# Recognition of a Roadblock/LC7 domain by a helical minibinder

The target was a Roadblock/LC7 domain protein from the bacterium Teredinibacter turnerae.

Target sequence, possibly one domain of the full protein: MKKIASDLIPIVEEHCKQLLQETSGVFTVVLATADGFDIASASIRGTDPAKIAAMSSSMMSICAAAADETHLGSTNGMTITSDKGLLYSTYIEINGLNYILCVIADSSVIQAQVIYRCNDLSKRLKFL

Starting binder, 63 residues: SKWRRRLALNRRKRGRLQQLIAEEPDPDGPDGRILKANLVAVKALIELTKRKVVASDAARARN

The site on the target had two parts. A loop from Ala34 to Asp38 presented two aspartates and Phe37. A helical surface carried the small side chains of Ala54, Ser57, Ser58 and Ser61 among the nonpolar Met55, Met59 and Ile62, with Lys51 near one end and Asp68 and Glu69 at the other. The binder's first helix touched both parts, while its second lay along the helical surface.

Each candidate was made from the running best, initially the starting design, and compared with it. All structures and shifts in binding came from computation, not measurement.

## 1. Leu17His

The Leu17His variant's predicted grip on the target was looser than before. Leu17, in the binder's first helix, had only grazed target Ala54 and Ser58. The variant could not be placed reliably on the target, so its contacts offered no explanation, and the starting design was retained.

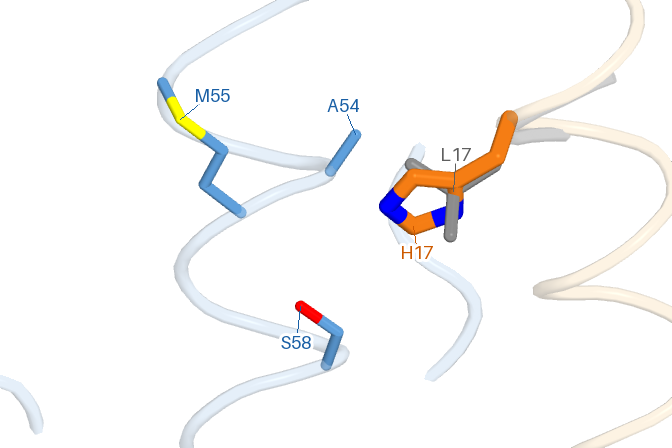
Leu17His beside target Ala54, Met55 and Ser58, with the old side chain in gray, the new one in orange and target residues in blue. In every panel, a dashed line is a polar contact in that particular model; the text follows the consensus of the predictions, so the two can differ.

## 2. Arg12Glu and Leu17Met

Together, Arg12Glu and Leu17Met were predicted to weaken binding greatly. Arg12, in the binder's first helix, had rested against target Asp35 and formed a salt bridge with it. No dependable complex emerged for the pair, which was dropped. Glutamate would plausibly repel the aspartate, but its effect could not be separated from that of the methionine.

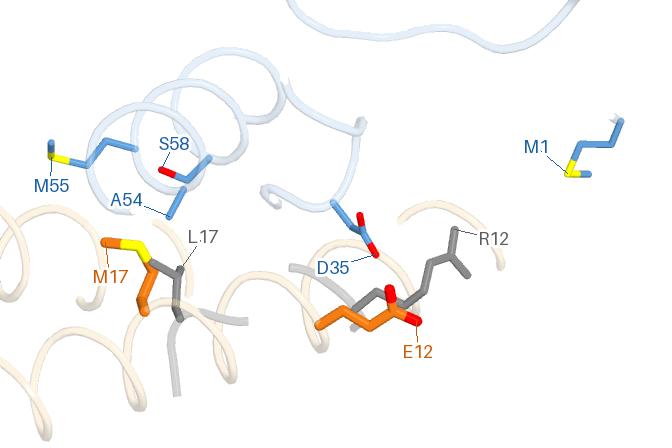
Arg12Glu and Leu17Met with target Asp35, Ala54, Met55 and Ser58.

## 3. Asn10His

For the Asn10His variant, computed affinity stayed about level. Asn10, in the binder's first helix, had hydrogen-bonded to target Ser61, which histidine merely brushed. Elsewhere, binder Ala41 gained contact with target Ile62, and binder Lys13 lost its hydrogen bond to the backbone of target Ser57. The asparagine's bond appeared dispensable, although the change was not kept.

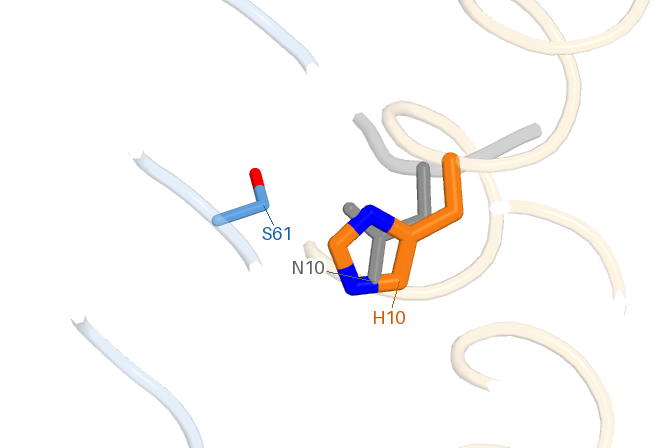
Asn10His beside target Ser61.

## 4. Arg16Trp

The prediction classed Arg16Trp as affinity-reducing. From the binder's first helix, Arg16 had engaged the target loop through a hydrogen bond to the Gly36 backbone, packing against Phe37 and a salt bridge with Asp38. The tryptophan variant had no convincing bound arrangement and was set aside. An indole ring could not replace the positive charge, which probably contributed to the loss.

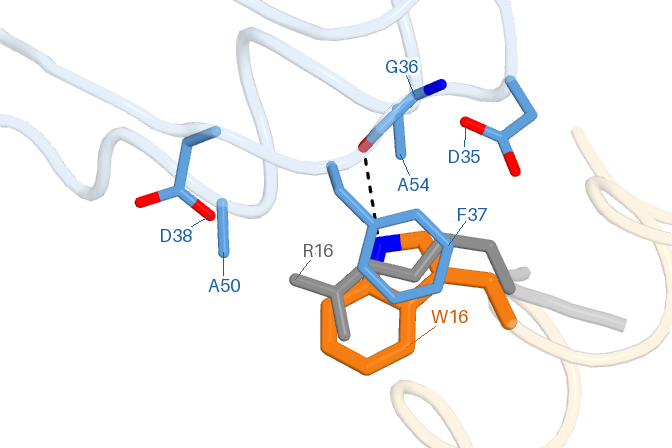
Arg16Trp with target Asp35, Gly36, Phe37 and Asp38.

## 5. Arg12Glu and Arg16Gly

Once Arg12Glu and Arg16Gly were made, the binder was expected to grip far more loosely than the running best. Its position on the target became uncertain, and neither change was kept. Both arginines facing the acidic loop were gone, and glycine also tends to destabilize helices. Either effect could have mattered, and each change's share remained unknown.

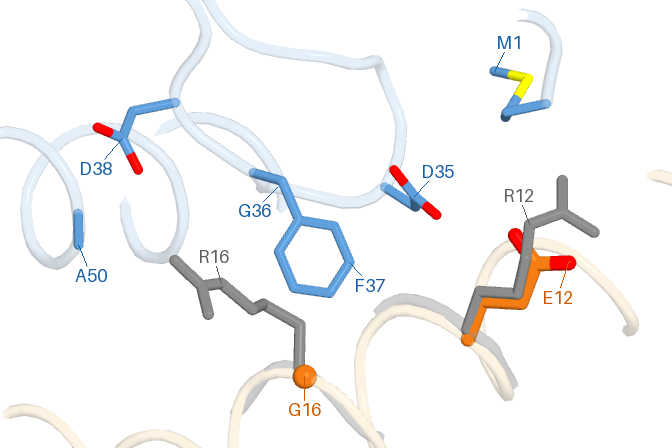
Arg12Glu and Arg16Gly with target Asp35, Gly36, Phe37 and Asp38.

## 6. Arg6Leu

Arg6Leu, when placed in the running best, shifted predicted binding unfavorably. Arg6, early in the binder's first helix, had formed a salt bridge with target Asp68. The variant gave no trustworthy complex, but a short, neutral leucine could not have made that pairing, a likely reason for the decline. Arginine stayed.

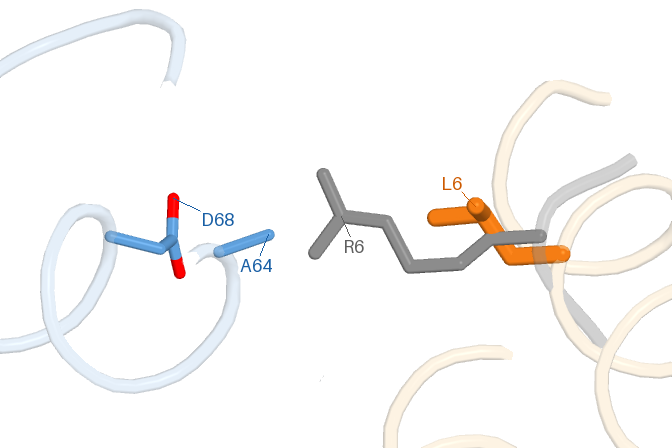
Arg6Leu near target Ala64 and Asp68.

## 7. Leu20Trp

The Leu20Trp variant's modelled hold on the target was looser than before. Leu20, late in the binder's first helix, had lain against target Ala50. The much larger tryptophan may have been hard to accommodate, although without a reliable structure this remained conjecture. The starting design was still the running best.

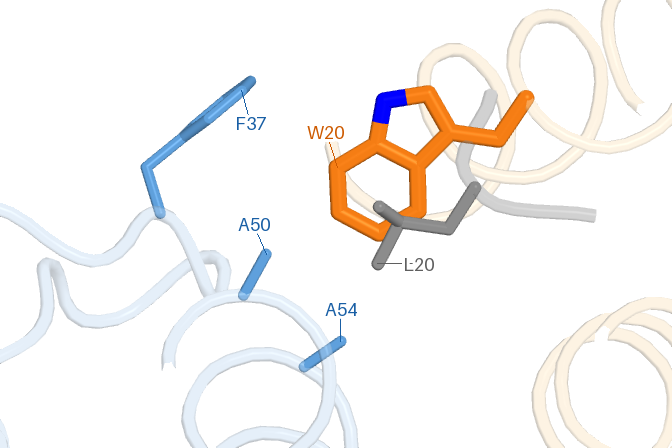
Leu20Trp with target Phe37, Ala50 and Ala54.

## 8. Asn10Leu

Asn10Leu was predicted to strengthen binding. Like histidine before it, leucine gave up the hydrogen bond to target Ser61 and touched that residue only lightly, so the contacts did not explain the gain. Leucine favors helices more than asparagine or histidine does, and it may have steadied the binder's first helix. This candidate became the running best.

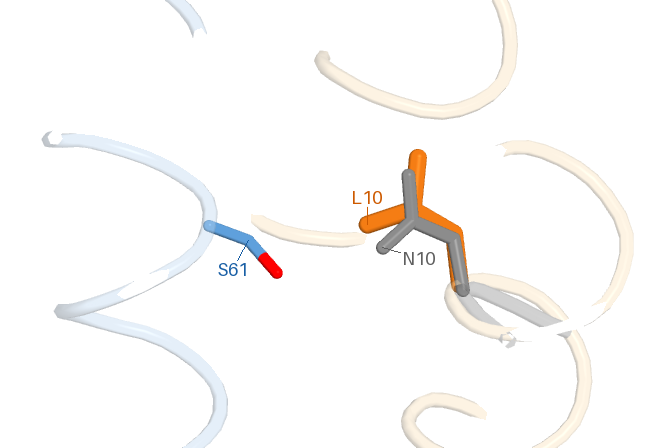
Asn10Leu beside target Ser61.

## 9. Asn38Leu

For the Asn38Leu variant, computed affinity rose relative to the running best. Asn38, in the binder's second helix, had packed against target Met55 and Ser58 and hydrogen-bonded to the serine. Leucine kept the packing without the bond, while binder Leu35 lost contact with target Lys51. A nonpolar side chain probably suited the methionine better than an amide did. The change was carried forward alongside Asn10Leu.

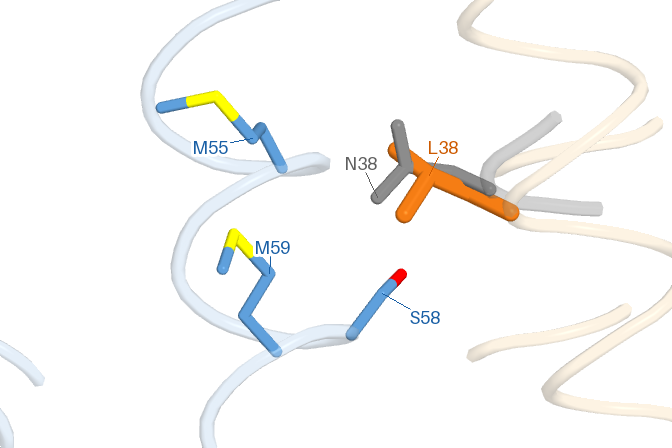
Asn38Leu with target Met55, Ser58 and Met59.

## 10. Arg16Val

Arg16Val was classed as strongly affinity-reducing in the prediction. Valine still touched target Phe37, but the arginine's contacts with target Gly36 and its salt bridge with target Asp38 were gone. Nonpolar contact with the ring thus seemed insufficient, suggesting that the arginine's reach, charge and hydrogen bonding mattered. The change was discarded.

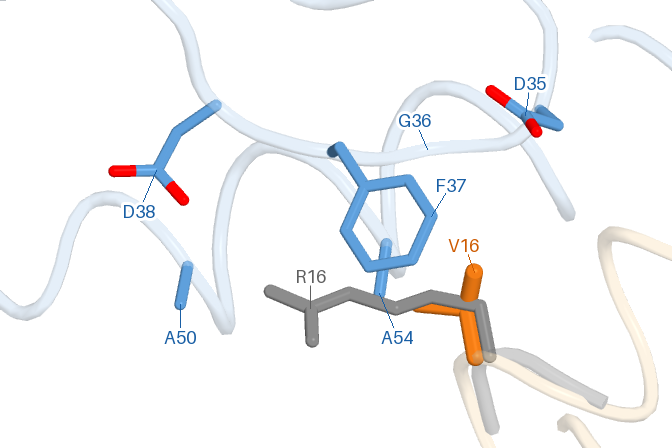
Arg16Val with target Gly36, Phe37 and Asp38.

## 11. Leu38Phe

With Leu38Phe, the binder was expected to grip about as tightly as the running best. Phenylalanine preserved the contacts with target Met55 and Ser58 and also reached Met59, while binder Leu35 regained its contact with target Lys51. The patch apparently had room for a larger nonpolar group without rewarding it. Leucine was retained.

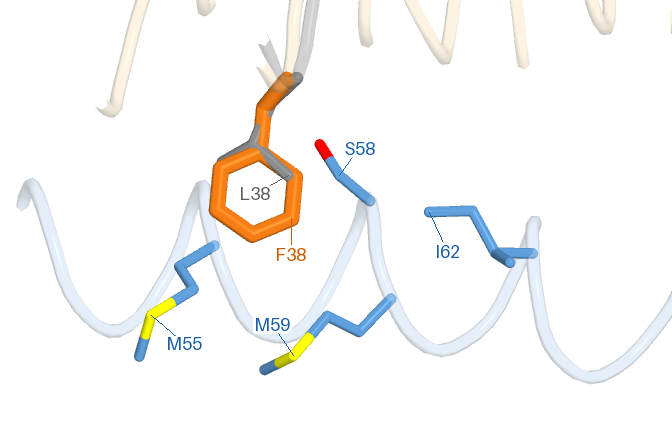
Leu38Phe with target Met55, Ser58, Met59 and Ile62.

## 12. Arg16Tyr

Placing Arg16Tyr in the running best shifted predicted binding sharply for the worse. No credible bound structure was obtained, and arginine again stayed. Tyrosine can donate a hydrogen bond and pack against an aromatic ring, but like tryptophan and valine it offered no positive charge to target Asp38, a plausible common cause of these losses.

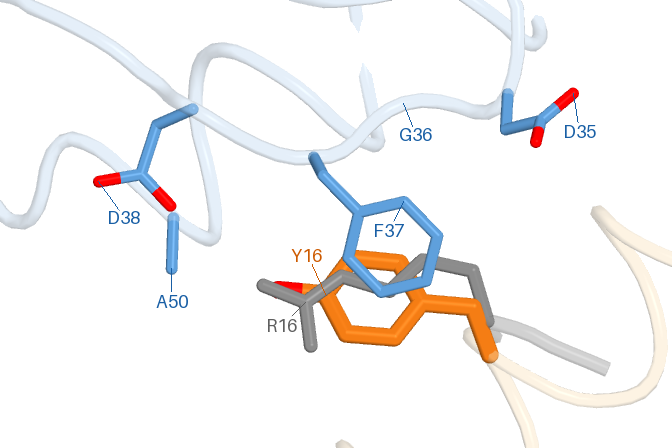
Arg16Tyr with target Asp35, Gly36, Phe37 and Asp38.

## 13. Lys13Ile and Leu17His

The variant combining Lys13Ile and Leu17His had a far tighter predicted grip than before. Lys13, in the binder's first helix, had packed against target Asp35 and Ser57 and hydrogen-bonded to Ser61 and the Ser57 backbone. Isoleucine gave up those bonds and lay against target Asp35 and Ser58. Where binder Leu17 had made only glancing contact, histidine packed against target Ala54 and hydrogen-bonded to its backbone and to Ser58. Binder Leu38 lost its contact with that serine.

Both changes entered the running best. Leu17His alone had been unfavorable in the starting design, so its effect seemed to depend on its surroundings. Isoleucine, one helical turn away, may have let the histidine settle against the target. However, Lys13Ile was never tried alone, and binder Leu10 and Leu38 were now present, so neither change could be credited separately.

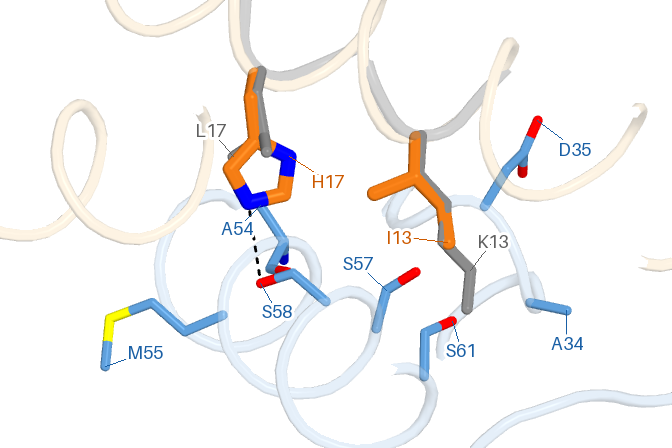
Lys13Ile and Leu17His with target Asp35, Ala54, Ser57, Ser58 and Ser61.

## 14. Gln19Met

Gln19Met was predicted to leave binding essentially unchanged. Gln19, in the binder's first helix, had just skimmed target Phe37, and methionine made no persistent contact. The position probably lay too near the edge of the interface for a nonpolar side chain to help, and glutamine was kept.

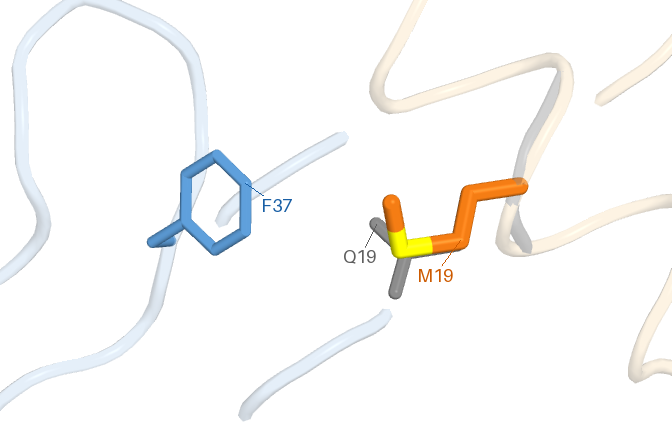
Gln19Met near target Phe37.

## 15. Leu35Ile

For the Leu35Ile variant, computed affinity remained roughly level with the running best. Leu35, in the binder's second helix, by then only brushed target Ala54, and isoleucine made similarly faint contact with target Met55. Exchanging similar side chains at so loosely engaged a position appeared to matter little. The change was not adopted.

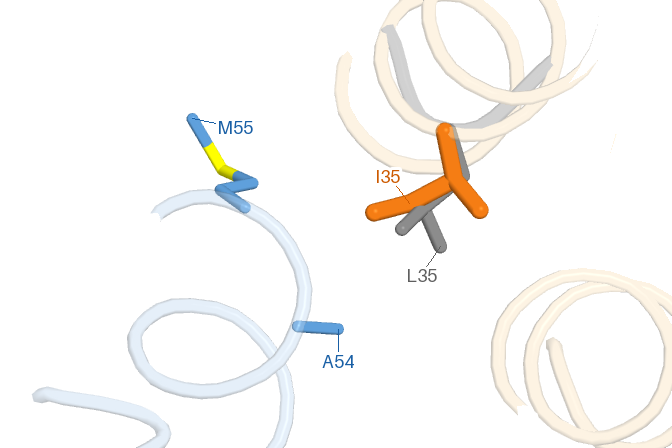
Leu35Ile near target Ala54 and Met55.

## 16. Leu45Met

The prediction placed Leu45Met in the affinity-reducing class. In the binder's second helix, methionine lay against target Ser61 and Ile62 just as leucine had. Its neighbors fared differently: binder Ala41 lost contact with target Ile62, and binder Val42 with target Ser58. The longer, unbranched side chain may have disturbed the seating of the helix, and leucine was retained.

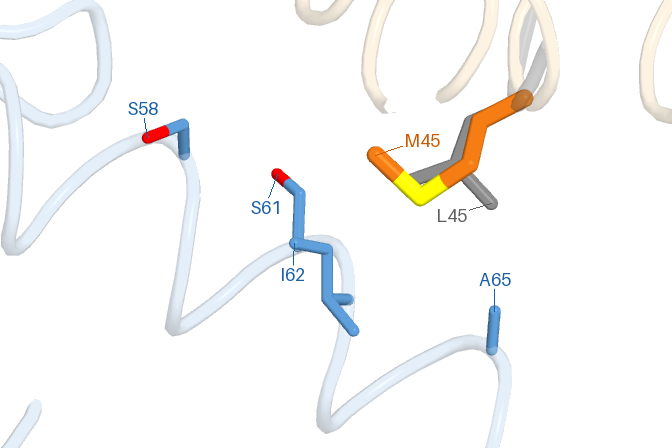
Leu45Met with target Ser58, Ser61, Ile62 and Ala65.

## 17. Ile13Asp

Once Ile13Asp was made, the binder was expected to hold the target far more loosely than the running best did. Isoleucine had rested against target Asp35 and Ser58, whereas the aspartate variant could not be positioned with confidence. Unlike lysine or isoleucine, aspartate would have brought negative charge beside the acidic loop, making repulsion a reasonable explanation. The change was dropped.

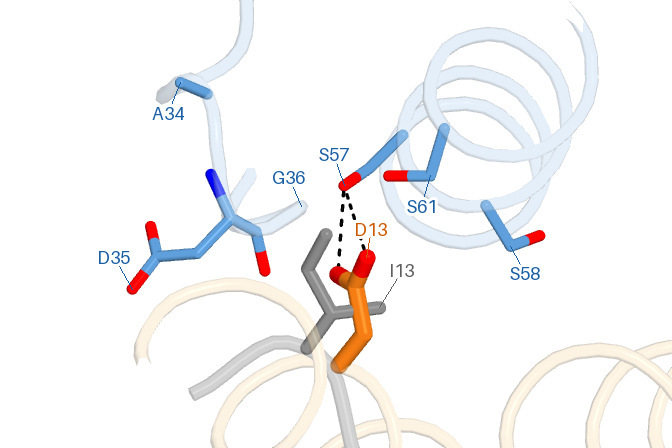
Ile13Asp with target Asp35, Ser57, Ser58 and Ser61.

## The resulting design and the target's preferences

The best design overall was candidate 13, which carried Asn10Leu, Lys13Ile, Leu17His and Asn38Leu. Its predicted binding was far better than that of the starting design, and its interface was modelled with confidence.

Final sequence: SKWRRRLALLRRIRGRHQQLIAEEPDPDGPDGRILKALLVAVKALIELTKRKVVASDAARARN

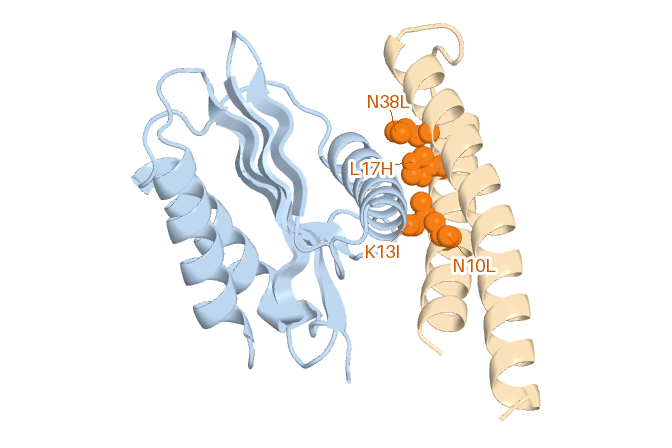
The whole final complex, with the target in pale blue, the binder in pale orange and the side chains that differ from the start as orange spheres.

Opposite the target's acidic residues, the predictions favored long, positively charged side chains. The clearest case was binder Arg16, which engaged target Gly36, Phe37 and Asp38 and tolerated none of the replacements tried. Binder Arg6 was preferred to leucine opposite target Asp68. Binder Arg12 paired with target Asp35, although it was never changed alone, and the salt bridges from binder Glu24 and Asp31 to target Lys51 went untested.

Along the helical surface, the predictions mostly favored nonpolar binder residues, even at the cost of hydrogen bonds to the target's serines: leucine at position 10, leucine or phenylalanine at 38 against target Met55, and leucine at 45 against target Ser61 and Ile62. The largest predicted gain came from binder Ile13 and His17 together, which combined packing with hydrogen bonds around target Ala54 and Ser58.

The predictions argued against acidic side chains facing the target's loop, removal of the interface arginines, tryptophan at binder position 20 and methionine at 45. Changes at the lightly engaged binder positions 19 and 35 offered no computed advantage.